# Tuning a minibinder against a Streptomyces ArsR family regulator

This site on an ArsR family transcriptional regulator from Streptomyces poses a mixed chemical problem. Leucines and aromatic rings lie alongside histidines, glutamates and arginines, so a binder must cover greasy surface without stranding polar groups away from water.

Target sequence: MVNEQTGRWSFLTGYARVLIVVARDPAIRLCDIAAACHITERTAQNIVTGLEQAGYLRRERAGRRTRYILCLDGTLRHPTEAHLPVRALLELFTRHDGKR

Starting minibinder, 94 residues: SPPSPSEQVLLLFIAMMAAGGNEALYEELAEAVRNPSLDFDDTSDVIARRMRRSKRFGEGLKNMEAELKEMGVTPRTMELFSRFRATWERYAAQ

The predicted pose of the binder on its target:
Amino acid sequence: MVNEQTGRWSFLTGYARVLIVVARDPAIRLCDIAAACHITERTAQNIVTGLEQAGYLRRERAGRRTRYILCLDGTLRHPTEAHLPVRALLELFTRHDGKR
Amino acid sequence: SPPSPSEQVLLLFIAMMAAGGNEALYEELAEAVRNPSLDFDDTSDVIARRMRRSKRFGEGLKNMEAELKEMGVTPRTMELFSRFRATWERYAAQ
């Protein structure tokens, strides 16, 4: 059992990782999101909820299965958020040519 | 001048942490992020003032900053986050 510093960094960095993982497997289980992102299941739940509240994804139930629908290419519910592409999110975490 | 798209994403992450699942609070803070009359510092003031009494939010900001440093995110992102945290600390001290 690993007692991580839950919620400290995974809120921010976990968002990008979770989006990438879910985009690759929309039917991924929460435990597998947590494993792939190196976070606890509780942290993964918080991140998925935050992404859903911000309009980046939705959850859909089909019986026992949960599927994720990414809303990054479609219309977000809030006008300001509709201008925010996945690229802008990734730019927070991806080092590029700017060195200062 | 309004925040760039990446600056808005950062502010929305901060707003999500501040809201802690409270939808009405998130909507309130997100409204400031999308207001074209506010720049990054103006929006930071709105969020920081709103959360000035939340010690949990303050701890969350310290944790986020430490993680950003450990992961080596862009220097610009780290600079912006540090500015937000300093703004919150000013309000929290009053």

All structures and binding outcomes here are a computer model's predictions, not measurements. Each candidate is built from, and compared with, the working design, the best so far. Residues belong to the binder unless labelled as the target's.

## F13->D and M64->R

F13, on helix 1, lies against target F11, L12, L89, L92 and F93, while M64, on helix 4, touches target F11. Together the substitutions are predicted to diminish binding. The model cannot place this candidate reliably, so its contacts are unknown. Burying charges in a hydrophobic patch is probably costly, though neither change is tested alone.

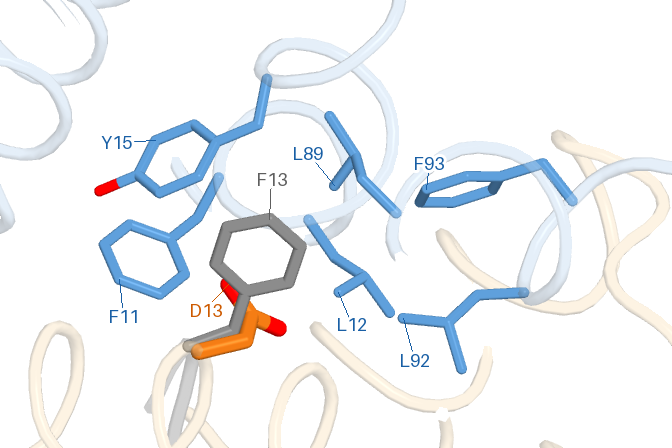
F13->D overlaid on the earlier pose, with the old side chain gray, the new one orange, and target residues including F11, L89 and L92 blue. Throughout, dashed lines are the polar contacts of just the one model drawn; the text goes by what most predictions agree on, which may be fewer bonds.

## M16->R

M16, on helix 1, rests against target F11. With arginine here, predicted binding is far stronger, and this becomes the working design. R16 forms a salt bridge with target E81, and E27 gains a hydrogen bond to target T80. The likely benefit is a long, positive side chain reaching an acidic partner beside the hydrophobic patch.

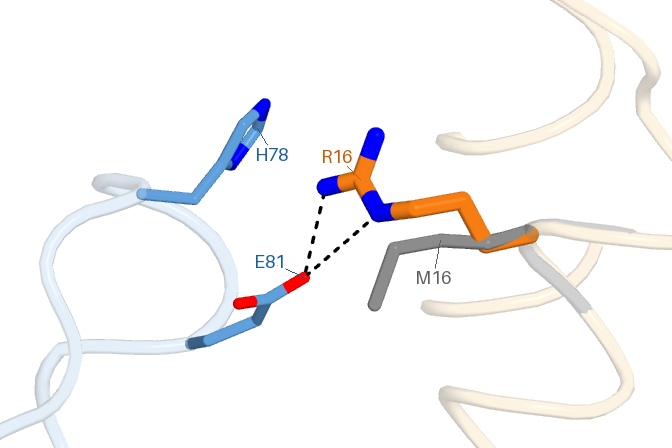
M16->R with target H78 and E81, the old binder overlaid on the new pose.

## M17->V

The neighboring M17 has no lasting contact with the target. Valine ranks higher and is carried forward. It only grazes target W9 and F11, while E70 gains a hydrogen bond to target H38. A compact side chain may let the surfaces settle together, but the direct contacts explain little.

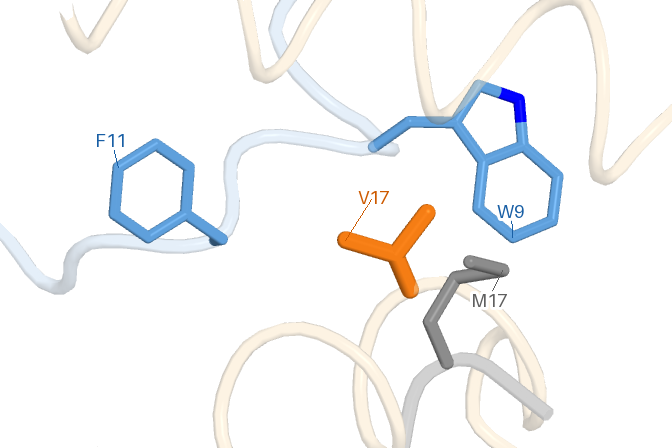
M17->V beside target W9 and F11.

## R56->I

R56, on helix 4, has no regular partner on the target. Predicted affinity is essentially unchanged with isoleucine, so arginine stays. I56 does not engage the target either, which probably explains the indifference, although L68 loses contact with target F93.

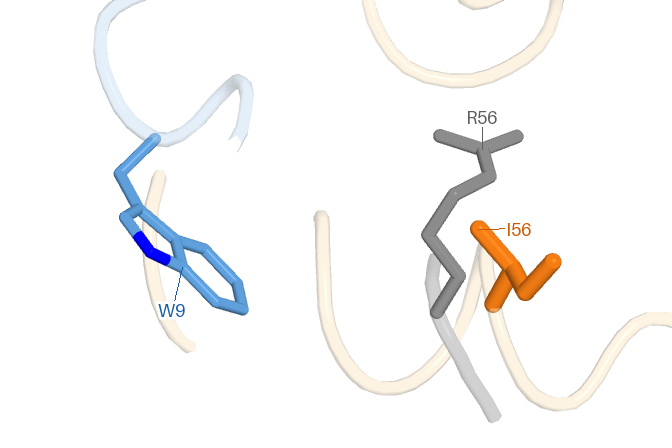
R56->I, shown with target W9.

## S6->I

S6, early in helix 1, hydrogen bonds to target E91 and the backbone of target A88. The candidate ranks lower and is set aside. Isoleucine leans on target E91 and L92, while L10 loses its contact with that leucine. The added bulk seems a poor exchange for serine's hydroxyl.

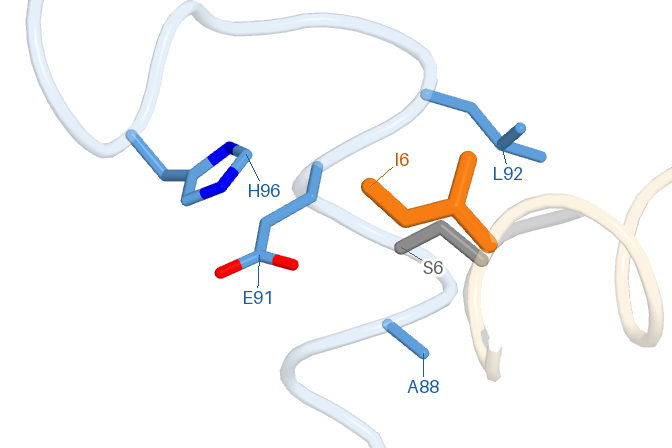
S6->I near target A88, E91 and L92.

## R56->Y

R56, still without a stable target contact, now becomes tyrosine. Predicted binding stays about level, and the working design stands. The ring finds no partner, and L68 again parts from target F93. Charged, branched and aromatic residues fare alike here, suggesting that the position contributes little to the interface.

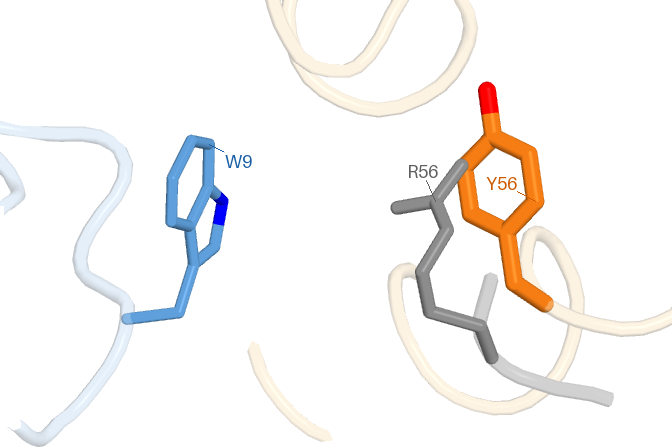
R56->Y, shown with target W9.

## A30->S and M71->R

A30, on helix 2, brushes target T80. M71, on helix 4, nestles among target L12, R17, I20 and F93, and its backbone hydrogen bonds to target R24. Predicted affinity is lower for this pair, and neither is kept.

S30 remains marginal. R71 adds a hydrogen bond to the backbone of target A36, but gives up target L12 and I20 and brings positive charge close to target R17. The salt bridge from E70 to that target arginine also disappears. Repulsion and lost packing are plausible causes, though serine may contribute.

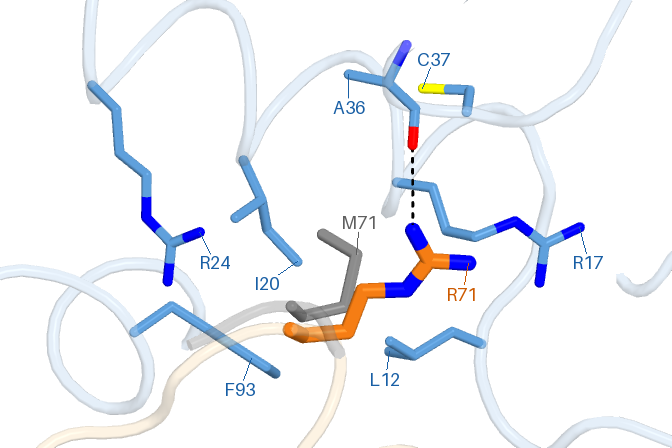
M71->R among target L12, R17, I20, R24, A36 and F93.

## L68->M and V73->A

L68, on helix 4, contacts target F11 and F93, and V73, in the following loop, also meets target F93. The pair is predicted to boost binding, and both join the working design.

M68 retains target F11 and A73 retains target F93. Elsewhere, V17 and N63 settle against target W9 and S6 against target L92, while M71 leaves target L12. A flexible chain and a smaller neighbor may improve the overall seating, but their shares cannot be separated.

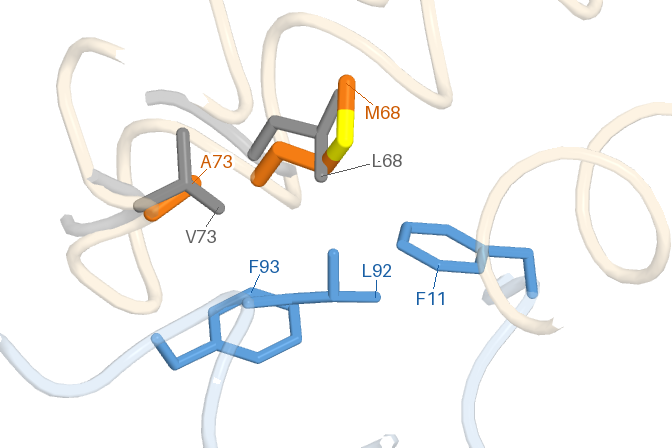
L68->M and V73->A with target F11, L92 and F93.

## V9->M and M64->W

V9, on helix 1, sits among target L84, A88, L89 and L92, and M64 lies against target F11. This candidate ranks far lower and is dropped. Both replacements reach further, M9 to target L76 and W64 to target L12. However, E27, E67 and E70 lose polar links to target T80, S10 and R8, respectively. Extra bulk may shift the binder enough to break distant interactions.

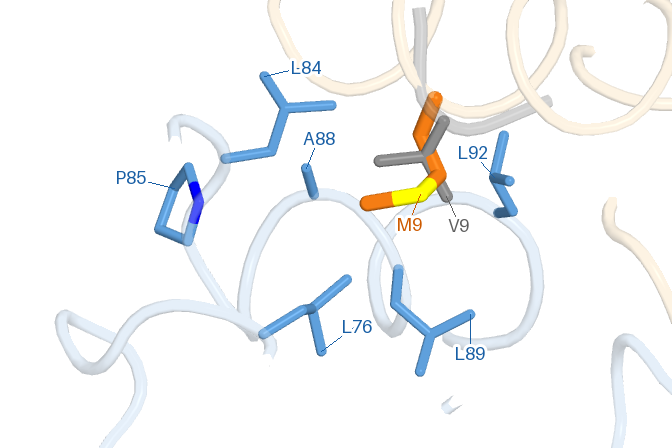
V9->M among target L76, L84, A88, L89 and L92.

## V9->W and G60->V

V9, in its leucine-rich pocket, now changes along with G60, a helix 4 residue that skims target W9. Predicted binding is much weaker, so both originals remain.

The new tryptophan reaches target L76 and E81 and hydrogen bonds to the backbone of target P85, but leaves target L92. V60 meets target W9. Meanwhile, links to target R8, R24 and T94 vanish. Both enlargements at position 9 suggest limited room, although each comes with a second substitution.

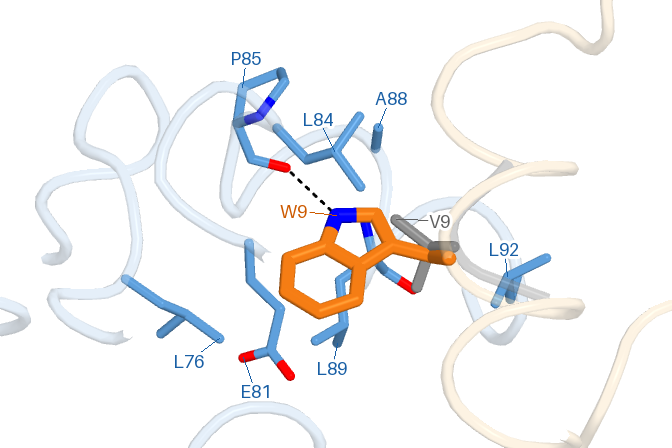
V9->W with target L76, E81, L84, P85 and L92.

## M64->L

M64, the neighbor of target F11, now changes alone. Leucine is predicted to diminish binding, and methionine stays. L64 still touches the same ring, but N63 loses target W9, even as E67 and M68 gain contacts. Methionine's unbranched, flexible chain may simply fit this spot better.

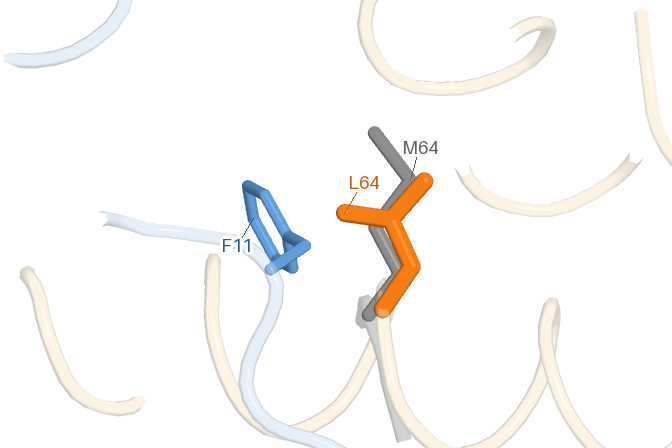
M64->L beside target F11.

## L10->V

L10, on helix 1, leans on target L92. With valine, predicted affinity is lower, so leucine is retained. V10 keeps that contact, yet S6 loses target L92, V9 loses target L84, and M68 moves from target F11 to F93. A shorter side chain that branches near the backbone may alter how the helix sits.

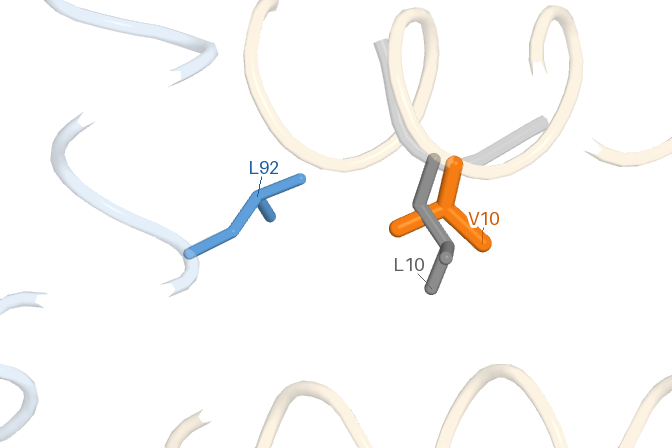
L10->V beside target L92.

## F13->L and D39->S

F13 spans target F11, L12, L89 and L92, whereas the loop residue D39 makes no persistent contact. The candidate ranks lower and is not adopted. L13 reaches only target F11, S39 remains unengaged, and E70 loses its salt bridge to target R8. The likelier cause is that leucine, although hydrophobic, cannot cover what the ring does.

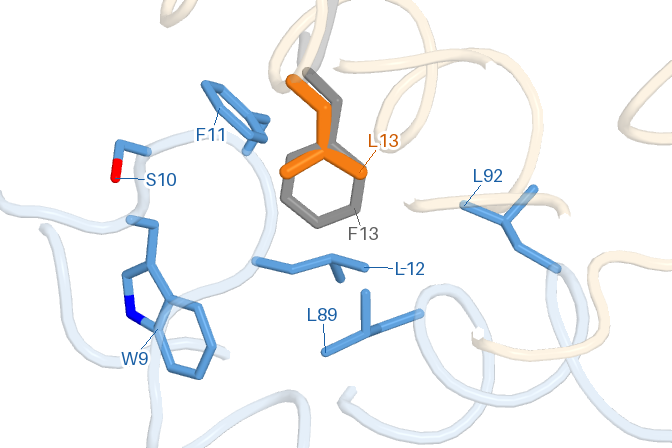
F13->L with target F11, L12, L89 and L92.

## F13->V and V17->S

F13 bridges that same patch, and V17, a turn along the helix, rests on target W9. These substitutions are predicted to diminish binding sharply, and both are discarded. V13 touches target W9 and F11 but none of the leucines, while S17 hardly reaches target W9. Shrinking both residues probably strips away too much hydrophobic contact.

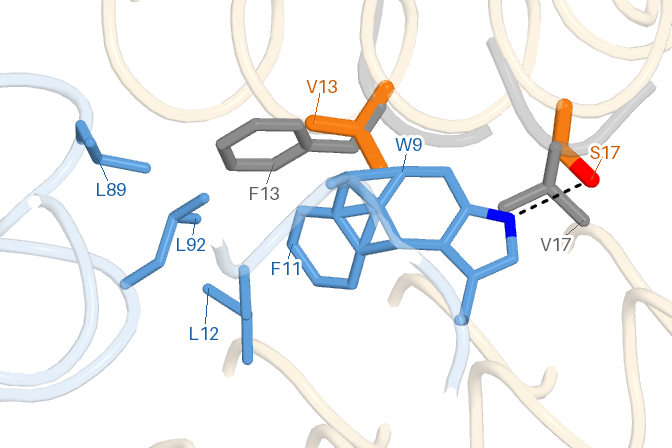
F13->V and V17->S with target W9, F11, L12, L89 and L92.

## L12->F and P75->D

The binder's L12, on helix 1, only skims target E81 and L84, and P75, on helix 5, has no consistent partner. Predicted affinity is higher, and both substitutions enter the working design.

F12 lies across target T80, E81, H83 and L84, D75 just brushes target R95, and E23 gains a hydrogen bond to target H78. The ring appears to fill unused space, though this candidate does not separate its effect from the aspartate's.

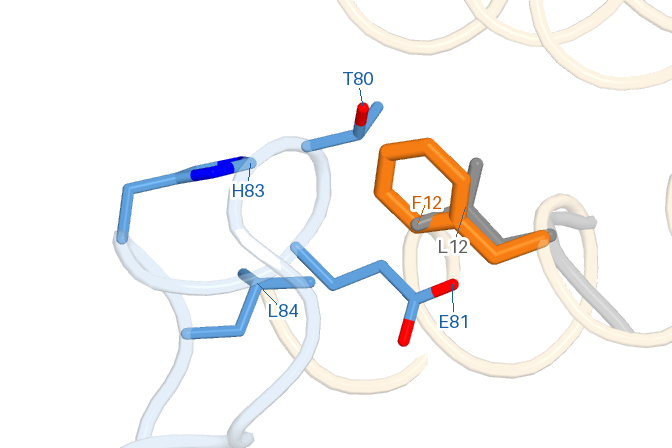
L12->F against target T80, E81, H83 and L84.

## A30->Y and M71->I

A30 lies at the fringe of target T80, while M71 contacts target R17, I20 and F93. Predicted binding is far weaker, and the working design is unchanged.

Y30 finds no stable contact, and I71 misses target I20. Across the interface, Q8 and R16 lose hydrogen bonds to target H83 and H78, respectively. Methionine's hydrophobic reach may matter, but both replacements at position 71 come with a change at position 30, so the cause stays uncertain.

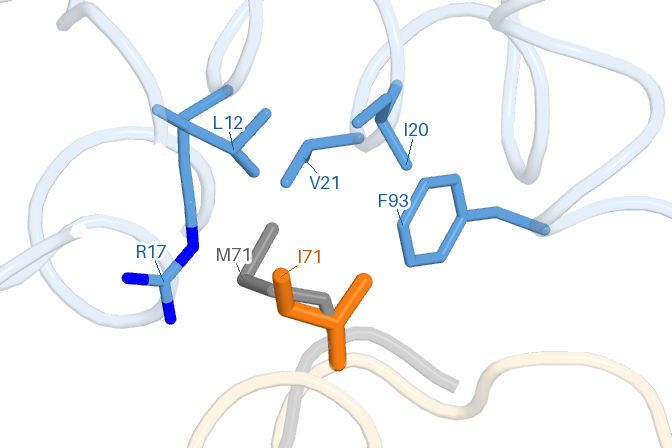
M71->I among target R17, I20, V21 and F93.

## R34->Q

R34, on helix 2, hydrogen bonds to the backbone of target T80 and lies against target H83. Glutamine ranks about the same, and arginine is kept. Q34 gives up both interactions and merely grazes target T80. Perhaps water competes well for these contacts, leaving them worth little.

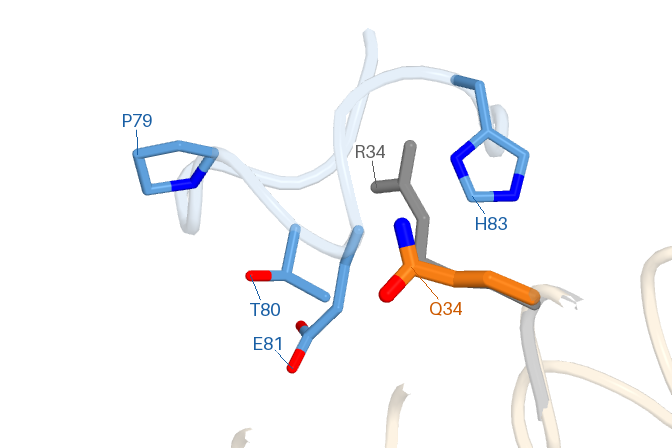
R34->Q near target P79, T80, E81 and H83.

## R16->E and E23->Q

R16 pairs with target E81, and both R16 and E23, on helix 2, hydrogen bond to target H78. Predicted affinity is much lower, and neither substitution is retained. E16 makes only glancing contact with target F11, and Q23 disengages. Putting an acid in place of target E81's positive partner probably accounts for much of the loss, though Q23 may add to it.

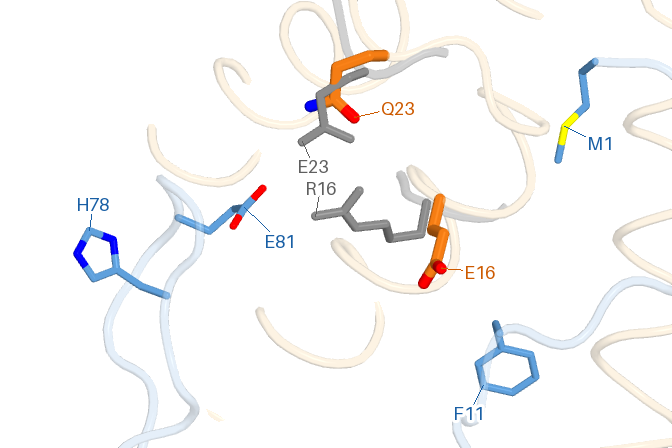
R16->E and E23->Q with target F11, H78 and E81.

## S6->A and F12->L

S6 now rests on target A88 and L92, and F12 covers target T80, E81, H83 and L84. The candidate ranks lower, so serine and phenylalanine stay. A6 touches target E91 instead, and the binder's L12 keeps only target E81. This fits the idea that the ring supplies useful coverage, although losing serine may also count.

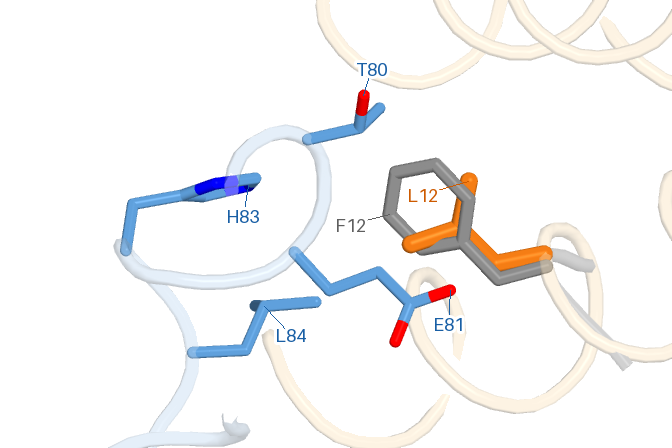
F12->L against target T80, E81, H83 and L84.

## What this target wants from a binder

The best design overall carries L12->F, M16->R, M17->V, L68->M, V73->A and P75->D. Its predicted binding is far stronger than the starting design's, and its interface is modelled with confidence.

Final sequence: SPPSPSEQVLLFFIARVAAGGNEALYEELAEAVRNPSLDFDDTSDVIARRMRRSKRFGEGLKNMEAEMKEMGATDRTMELFSRFRATWERYAAQ

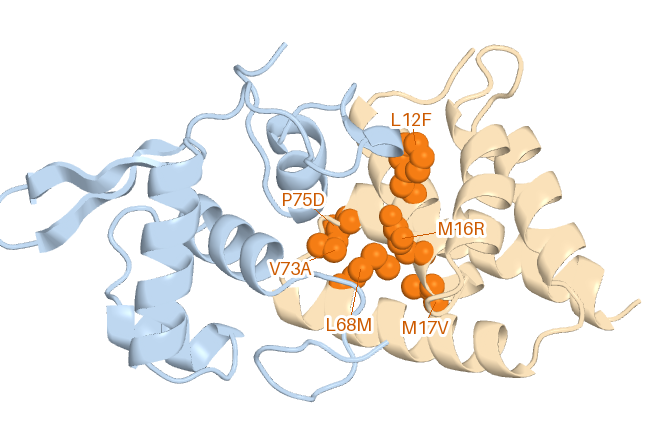
The whole final complex, with the target pale blue, the binder pale orange, and side chains that differ from the start as orange spheres.

The predictions favor a hydrophobic face on helix 1 with closely matched sizes: small S6, compact V9 and V17, leucine at position 10, and phenylalanines at positions 12 and 13. Beside that face they favor a positive partner for target E81, with R16 giving the clearest gain from any single substitution.

On helix 4 and its loop, the preferred combination is flexible methionines at positions 64, 68 and 71 with a small A73, together covering target F11, I20 and F93. Acidic E67 and E70 complement target R17. Positions 34 and 56 tolerate the replacements tried.

The predictions disfavor isoleucine at position 6, valine at 10 and leucine at 64. Paired substitutions also argue, less directly, against bulk at position 9, a smaller or charged residue at 13, an acid at 16, and arginine or isoleucine at 71. Added local contact appears to help only when the rest of the interface stays well seated.